Researcher: This site mixes positive and negative charges with aromatic rings and small nonpolar side chains, spread over helices and a loop. A binder has to satisfy the polar groups while covering the greasy ones. The target is a tetratricopeptide repeat-containing protein from Halovenus, and the binder is a nanobody.

The target sequence: MSHDSPPDVTAVLGQLLSAGQQAAEDGDTETALSTVESAERVISNKVPNEHERKRLLHGCQRVRAHLGPDGTGDGAVAAEYLAAMERQVGEE

The starting nanobody: EVQLVESGGGLVQAGGSLRLSCAASGSISSISTMGWYRQAPGKQRVVVASISSSGSTAYSNSVKGRFTISRDNAKNTVYLQMNSLKPEDTAVYYCWLDLRLLIDYWGQGTQVTVSS

Co-folded model of the target and the binder:
């Protein structure tokens, strides 16, 4: 309850994570990475709960590791991380 | 907690093969993603290959076609078959997994050295 993100932050993150998931599924790694960068800024600046913030940033790190320059270029695993992050934001 | 047991590293001639294994045990009710990172001397640790619980795979471009990741869900074990090894594959290889997708565990790392 007291550790929940504000509703407007939850809505923005949900939207970004959903868009990132779609981009990763479509093989658009550039868009997926740009979307994750936006999500990271929102998470770092606006998510007050330390545990939630750490989990979401971990997910972002995994997506970057997979889709970044030294990564895989295949969005399937990254999309699964983004979907899990969206569930955490929306449901918990 | 979760324990990772790695095996299979070593020294091999260029063109050779190795198979890495990593078994997860302990409180493992919902492993989501497993895989391998590597760290070459003087470089950052980067993803080599990963496999999700649904069987989705990802490979770095430098290993596609040469390395194969597979997973035995009954044993909670991930394998990396490494064929056509090159000196640039020389690195410490780290097994990793995420429990419930967002919690990670790492192995101690195993050295792979490919000589020309």

Modeller: All structures and binding effects here come from computation, not measurement. Numbering runs sequentially along each chain, without an antibody scheme. Each variant is built on, and compared with, the reference, meaning the best design so far.

Researcher: In the binder's CDR2 loop, Ser54 hydrogen-bonds to target Glu80. Does S54D do anything to binding at all?

Modeller: Yes, it is predicted to weaken it greatly, and no reliable binding geometry emerges. Serine can donate a hydrogen bond to a carboxylate, whereas aspartate probably repels it.

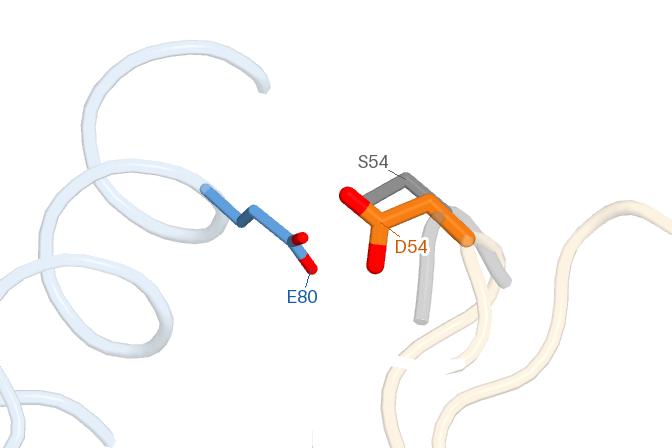
S54D beside target Glu80, with the old side chain gray, the new one orange and target residues blue. Throughout, dashed lines are the polar contacts of just the one model drawn; some don't hold up in repeat predictions, and the text doesn't count them.

Researcher: In CDR3, binder Asp98 hydrogen-bonds to target His58 and Tyr81 and forms a salt bridge with Arg62. Binder Leu102 rests against target Arg55 and Gln88. How would you characterise the impact of D98Y+L102R on the bound state?

Modeller: The modelled bound state is severely destabilised, with no trustworthy pose. Losing the acid and adding a positive charge near the target's arginines could both hurt, but their effects cannot be separated.

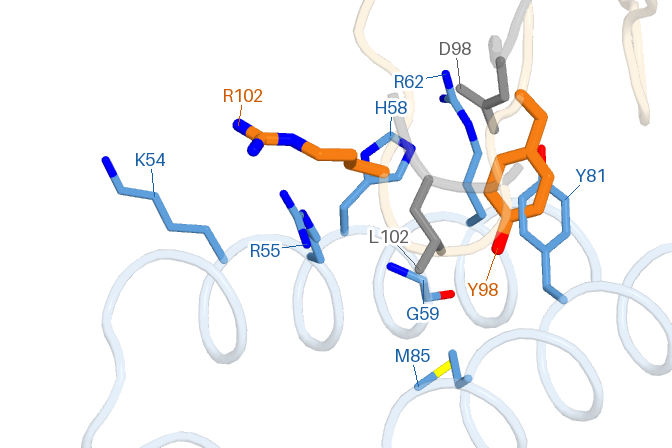
D98Y+L102R near target Arg55, His58, Arg62 and Tyr81.

Researcher: Binder Ser50 hydrogen-bonds to target His66, and binder Trp96 lies against target Arg62, His66 and Tyr81. Is S50N+W96D an upgrade over the reference?

Modeller: No, it's a predicted downgrade. Asn50 touches His66 without the hydrogen bond, while Asp96 forms a salt bridge with Arg62. Binder Ser52 also loses its bond to target Glu80. The new charge pair apparently cannot make up for the lost ring packing and hydrogen bonds.

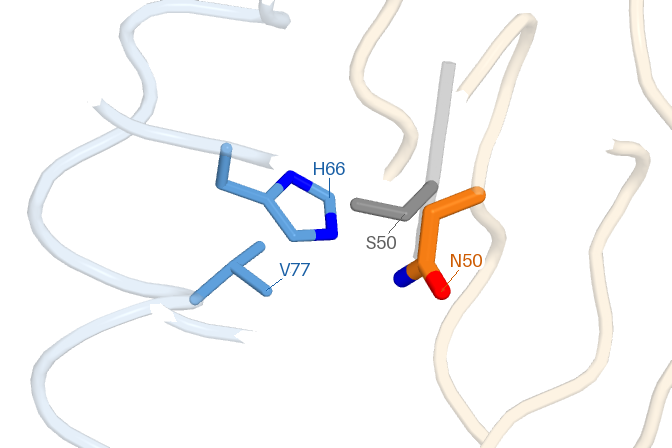
The S50N edit near target His66 and Val77.

Researcher: Binder Tyr59, in CDR2, only grazes Thr72 in the target's loop. Would you expect Y59R to loosen the binder's hold?

Modeller: No, I would expect it to tighten, and this variant becomes the reference. Arg59 merely brushes target Thr72 and Gly73, so direct contacts do not explain the gain.

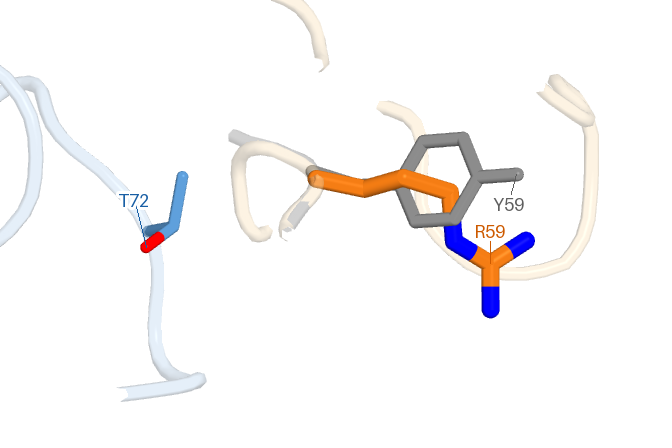
Y59R beside target Thr72.

Researcher: Binder Ala58 sits against target Thr72 and Val77, next to that lightly engaged Arg59. Is the A58G+R59Y variant a weaker or stronger partner?

Modeller: Much weaker, the predictions suggest. Gly58 makes a backbone hydrogen bond to target Asp74, but the alanine's packing disappears, as does the bond from binder Ser50 to target His66. Restoring Tyr59 undoes the earlier gain, and losing the methyl group probably adds to the damage.

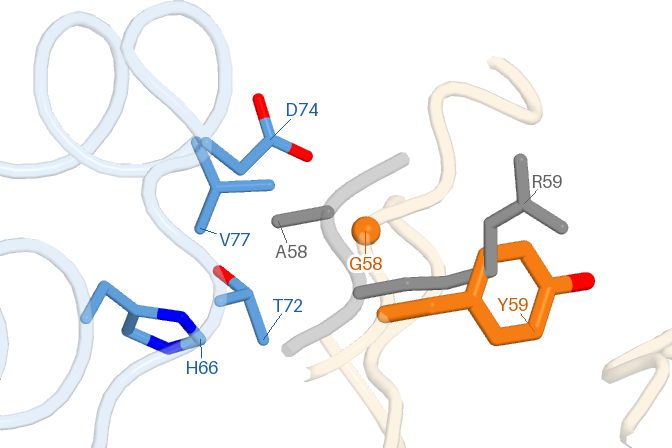
A58G+R59Y near target His66, Thr72, Asp74 and Val77.

Researcher: Binder Ser52 hydrogen-bonds to target Glu80, and Ala58 again meets target Thr72 and Val77. Does S52T+A58I affect binding at all?

Modeller: Yes, predicted binding is far weaker, and the binder has no dependable placement. Both edits put branched side chains where small ones fit, so crowding is plausible at either position.

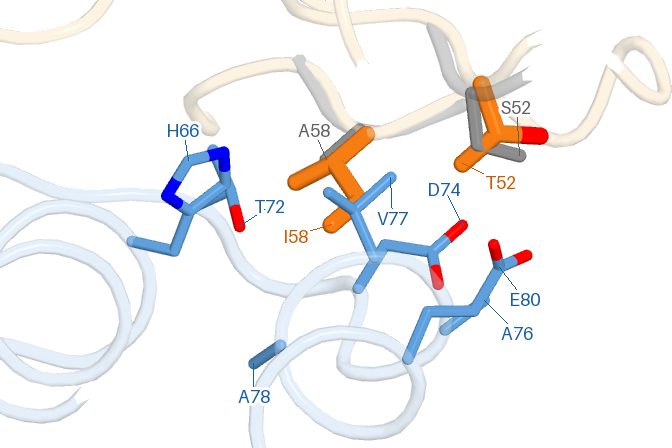
S52T+A58I near target Thr72, Val77 and Glu80.

Researcher: Binder Arg59 skims the target's loop, while Asp98 engages target His58, Arg62 and Tyr81. What does R59A+D98V do to the bound state?

Modeller: It is heavily destabilised in the model, leaving no credible pose. Valine cannot reproduce the aspartate's hydrogen bonds or charge pairing, though removing Arg59 may contribute too.

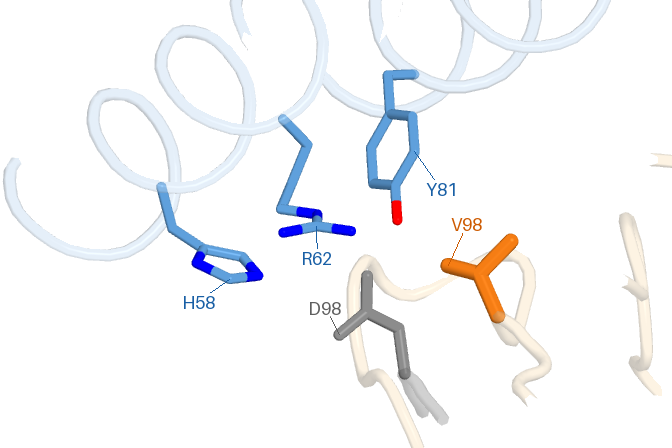
The D98V edit near target His58, Arg62 and Tyr81.

Researcher: Binder Leu101 covers target Tyr81 and Ala84, beside the polar network of Asp98. Is D98S+L101E an upgrade?

Modeller: No, it's computed to be a large downgrade, and the binder shifts. Ser98 keeps only packing against Tyr81, while Glu101 makes backbone hydrogen bonds with target Arg55 and Gln88. These seem a poor exchange for the original network and nonpolar cover.

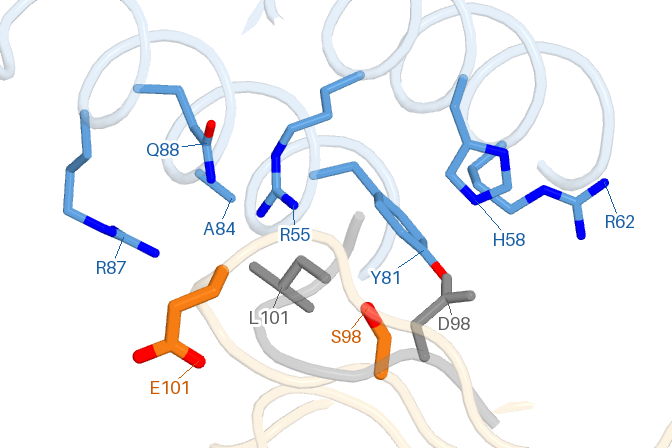
D98S+L101E near target Arg55, His58, Arg62, Tyr81, Ala84 and Gln88.

Researcher: Take binder Asp98 alone, with its links to target His58, Arg62 and Tyr81. Would you expect D98T to loosen the hold?

Modeller: Yes, the predicted hold loosens drastically, and no convincing complex forms. This variant isolates the position. A short, neutral hydroxyl side chain apparently cannot replace a carboxylate that serves several partners at once.

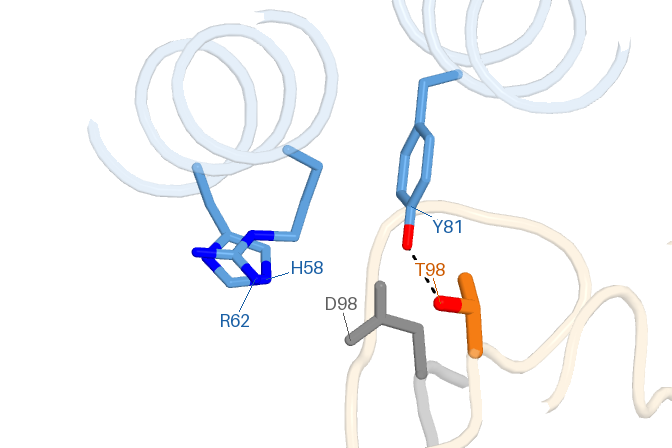
D98T near target His58, Arg62 and Tyr81.

Researcher: Binder Ala58 contacts target Thr72 and Val77, and Leu101 contacts target Tyr81 and Ala84. Does A58G+L101P make a weaker or stronger partner?

Modeller: A far weaker one, by prediction, with its position unresolved. Both edits remove nonpolar surface, and proline may also distort CDR3. Either could be responsible.

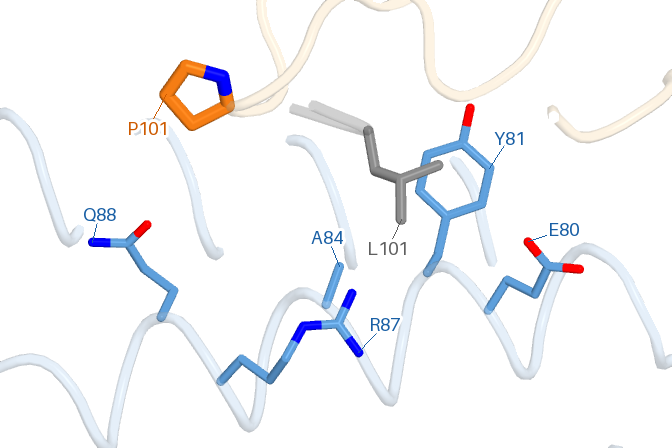
The L101P edit near target Glu80, Tyr81 and Ala84.

Researcher: Binder Ser56 also hydrogen-bonds to target Glu80, while Asp98 holds target His58, Arg62 and Tyr81. Does S56T+D98H do anything to binding?

Modeller: Yes, it sharply weakens modelled binding and moves the binder. Thr56 makes no lasting contact, and His98 only leans on Tyr81. Disrupting both polar anchors probably explains the loss.

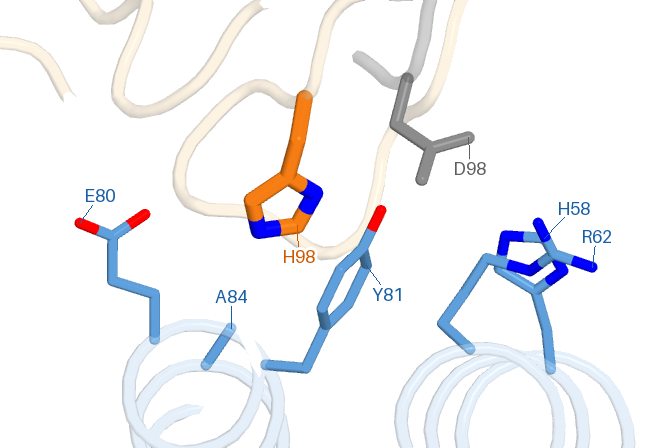
The D98H edit near target His58, Arg62 and Tyr81.

Researcher: Binder Asp104, in CDR3, touches target His58 and forms a salt bridge with Arg62. How would you describe the effect of D104R on the bound state?

Modeller: The computed bound state is greatly destabilised, with no well-defined arrangement. Reversing the charge likely turns attraction to Arg62 into repulsion, and the longer side chain may also be hard to accommodate.

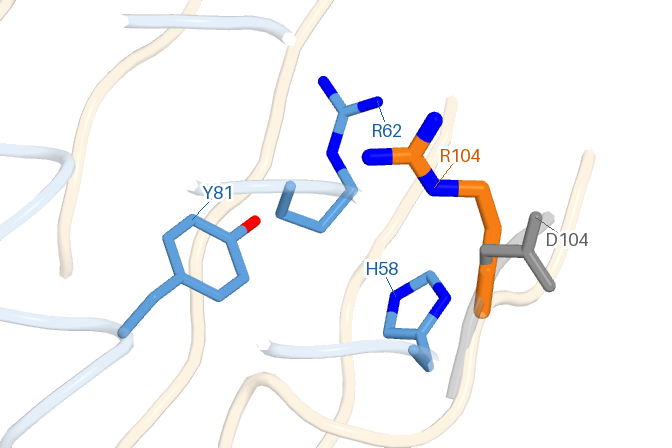
D104R near target His58, Arg62 and Tyr81.

Researcher: Binder Thr57 has only glancing contact with target Asp74 and Val77, while Leu101 lies on target Tyr81 and Ala84. Is T57Y+L101Y an upgrade?

Modeller: Yes, it's a predicted upgrade and becomes the reference. Tyr57 remains peripheral. Tyr101 keeps the leucine's partners and adds packing and a hydrogen bond with target Glu80. Binder Asn61 and Lys64 also gain bonds to the target loop's backbone. Broader coverage by the ring at 101 is a plausible reason, although neither edit appears alone.

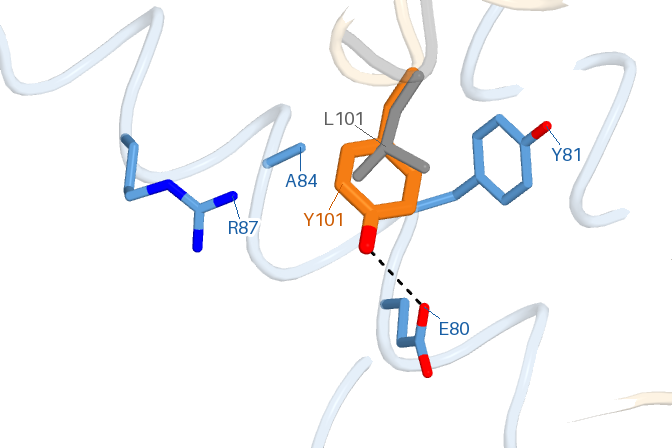
The L101Y edit near target Glu80, Tyr81 and Ala84.

Researcher: Binder Ser50 bonds to target His66, and binder Ile103 rests on target Arg55. Would you expect S50G+I103G to loosen the hold?

Modeller: Yes, I would expect it to loosen greatly, and the pose becomes uncertain. The glycines remove both side-chain contacts and add flexibility, any of which could matter.

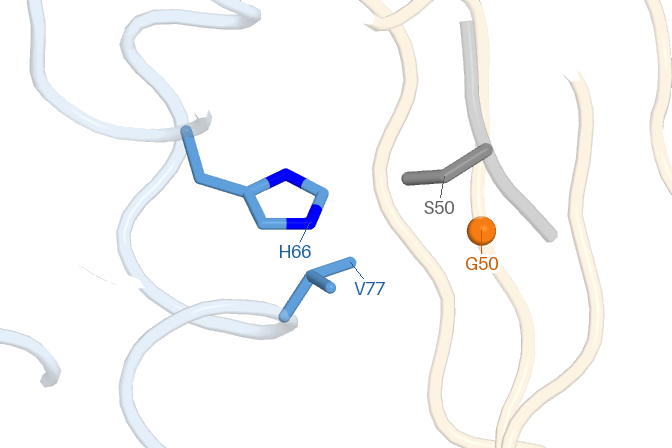
The S50G edit near target His66 and Val77.

Researcher: Binder Ser56 bonds to target Glu80, and Asp98 still engages target His58, Arg62 and Tyr81. Is S56D+D98E a weaker or stronger partner?

Modeller: Weaker, it appears from the model. Glu98 keeps the salt bridge and the bond to His58, but loses the bond to Tyr81. Asp56 touches target Ala76 and places its negative charge close to Glu80. That repulsion and the altered reach at 98 are both plausible costs.

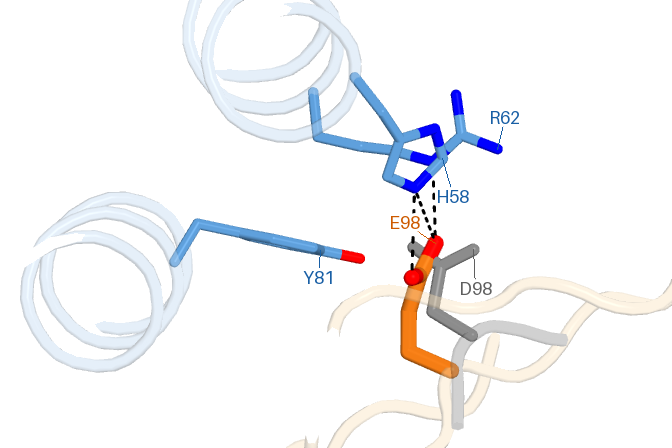
The D98E edit near target His58, Arg62 and Tyr81.

Researcher: Binder Tyr101 bonds to target Glu80 and covers Tyr81 and Ala84. Binder Leu102 now touches target Arg55, Met85 and Gln88. Does Y101F+L102T change binding at all?

Modeller: Yes, it strengthens predicted binding, and this becomes the reference. Phe101 keeps the ring's packing without the hydrogen bond, and Thr102 touches only Arg55. Binder Thr33 gains a hydrogen bond to target Tyr81, while the bonds from binder Asn61 and Lys64 disappear. The hydroxyl at 101 seems dispensable, and the binder may settle in better, but neither edit can take sole credit.

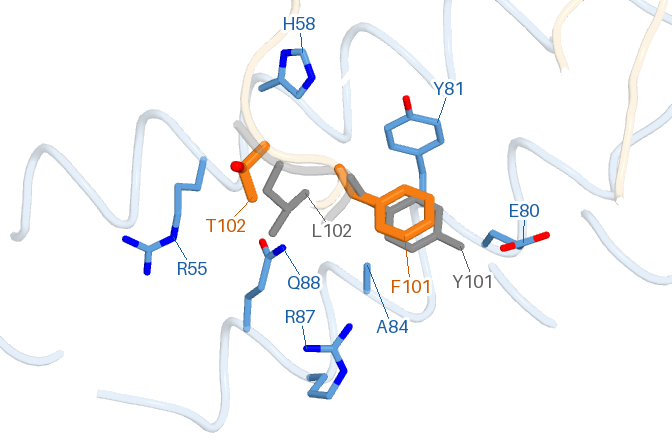
Y101F+L102T near target Arg55, Glu80, Tyr81 and Ala84.

Researcher: Binder Ser52 bonds to target Glu80, while Arg59 just reaches target Thr72. How does S52H+R59G affect the bound state?

Modeller: It is strongly destabilised in the prediction, and the binder slides. His52 loses Glu80 and only grazes target Ala84, while Gly59 skims target Asp74, Ala76 and Val77. Binder Thr33 lets go of target Tyr81. Histidine may be too bulky for the serine's place, and glycine may loosen CDR2.

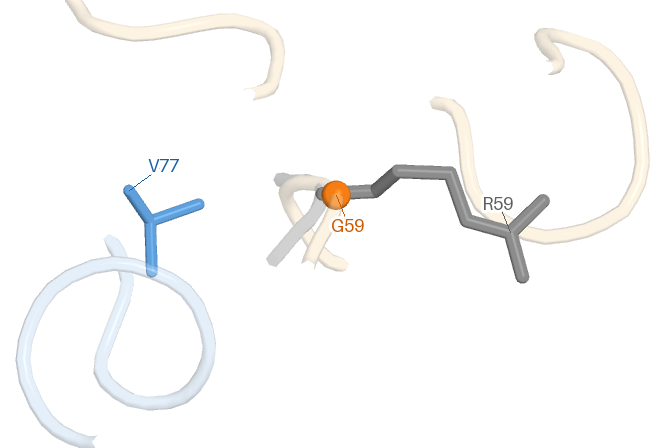
The R59G edit near target Val77.

Researcher: Binder Ser56 touches target Ala76 and bonds to Glu80, and binder Thr102 meets target Arg55. Is S56Y+T102L an upgrade?

Modeller: No, it's a predicted downgrade. Tyr56 lies against Ala76 and Glu80 without the hydrogen bond, and Leu102 still touches only Arg55. Binder Thr33 loses its bond to target Tyr81. The added bulk apparently does not repay those lost bonds.

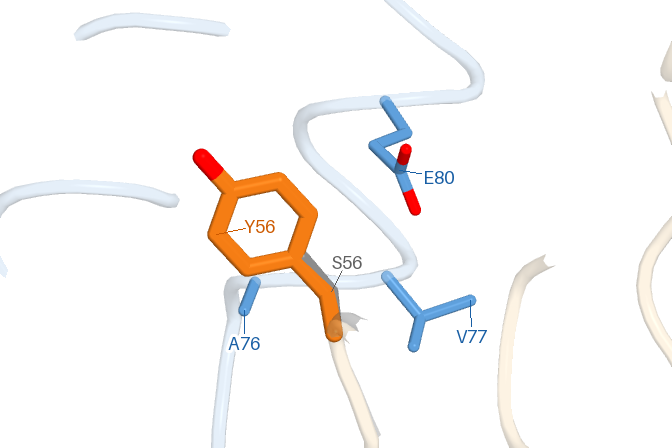
The S56Y edit near target Ala76, Val77 and Glu80.

Researcher: Which design comes out best overall?

Modeller: The one carrying T57Y+Y59R+L101F+L102T relative to the start. Its predicted binding is far better than the starting nanobody's, and its interface is modelled with confidence.

Its sequence: EVQLVESGGGLVQAGGSLRLSCAASGSISSISTMGWYRQAPGKQRVVVASISSSGSYARSNSVKGRFTISRDNAKNTVYLQMNSLKPEDTAVYYCWLDLRFTIDYWGQGTQVTVSS

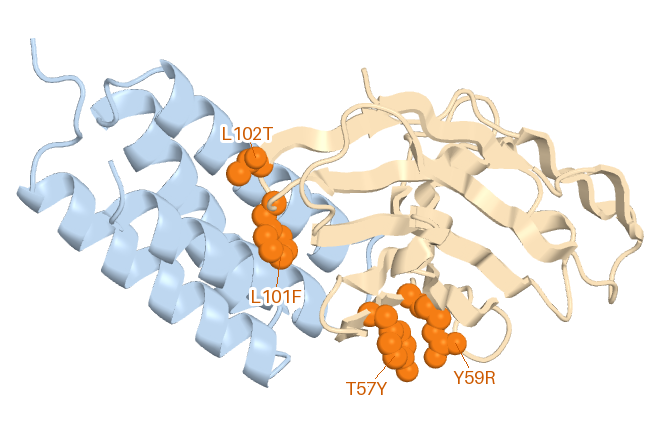
The final complex, with the target pale blue, the binder pale orange and side chains that differ from the start as orange spheres.

Researcher: What does this target want from a binder?

Modeller: The predictions favor two polar anchors with close packing around them. Target Glu80 takes hydrogen bonds from small donors, the binder's Ser52, Ser54 and Ser56. The patch formed by target His58, Arg62 and Tyr81 suits acids: in the final model, binder Asp98 bonds to His58 and Tyr81, and Asp104 pairs with Arg62.

Around these, the favored binder has Trp96 against target Arg62 and Tyr81, Ser50 bonding to target His66, and a compact Ala58 against the target's loop. An aromatic ring at binder position 101 covers target Glu80, Tyr81 and Ala84, with Thr102 alongside. Arg59 is favored for reasons the contacts leave unclear, and the separate value of Tyr57 is unknown.

The predictions argue against acids among the serines facing Glu80, a positive charge at binder position 104, and replacing Asp98. They also disfavor enlarging the small CDR2 contact residues or trimming them to glycine, though that evidence comes from paired edits.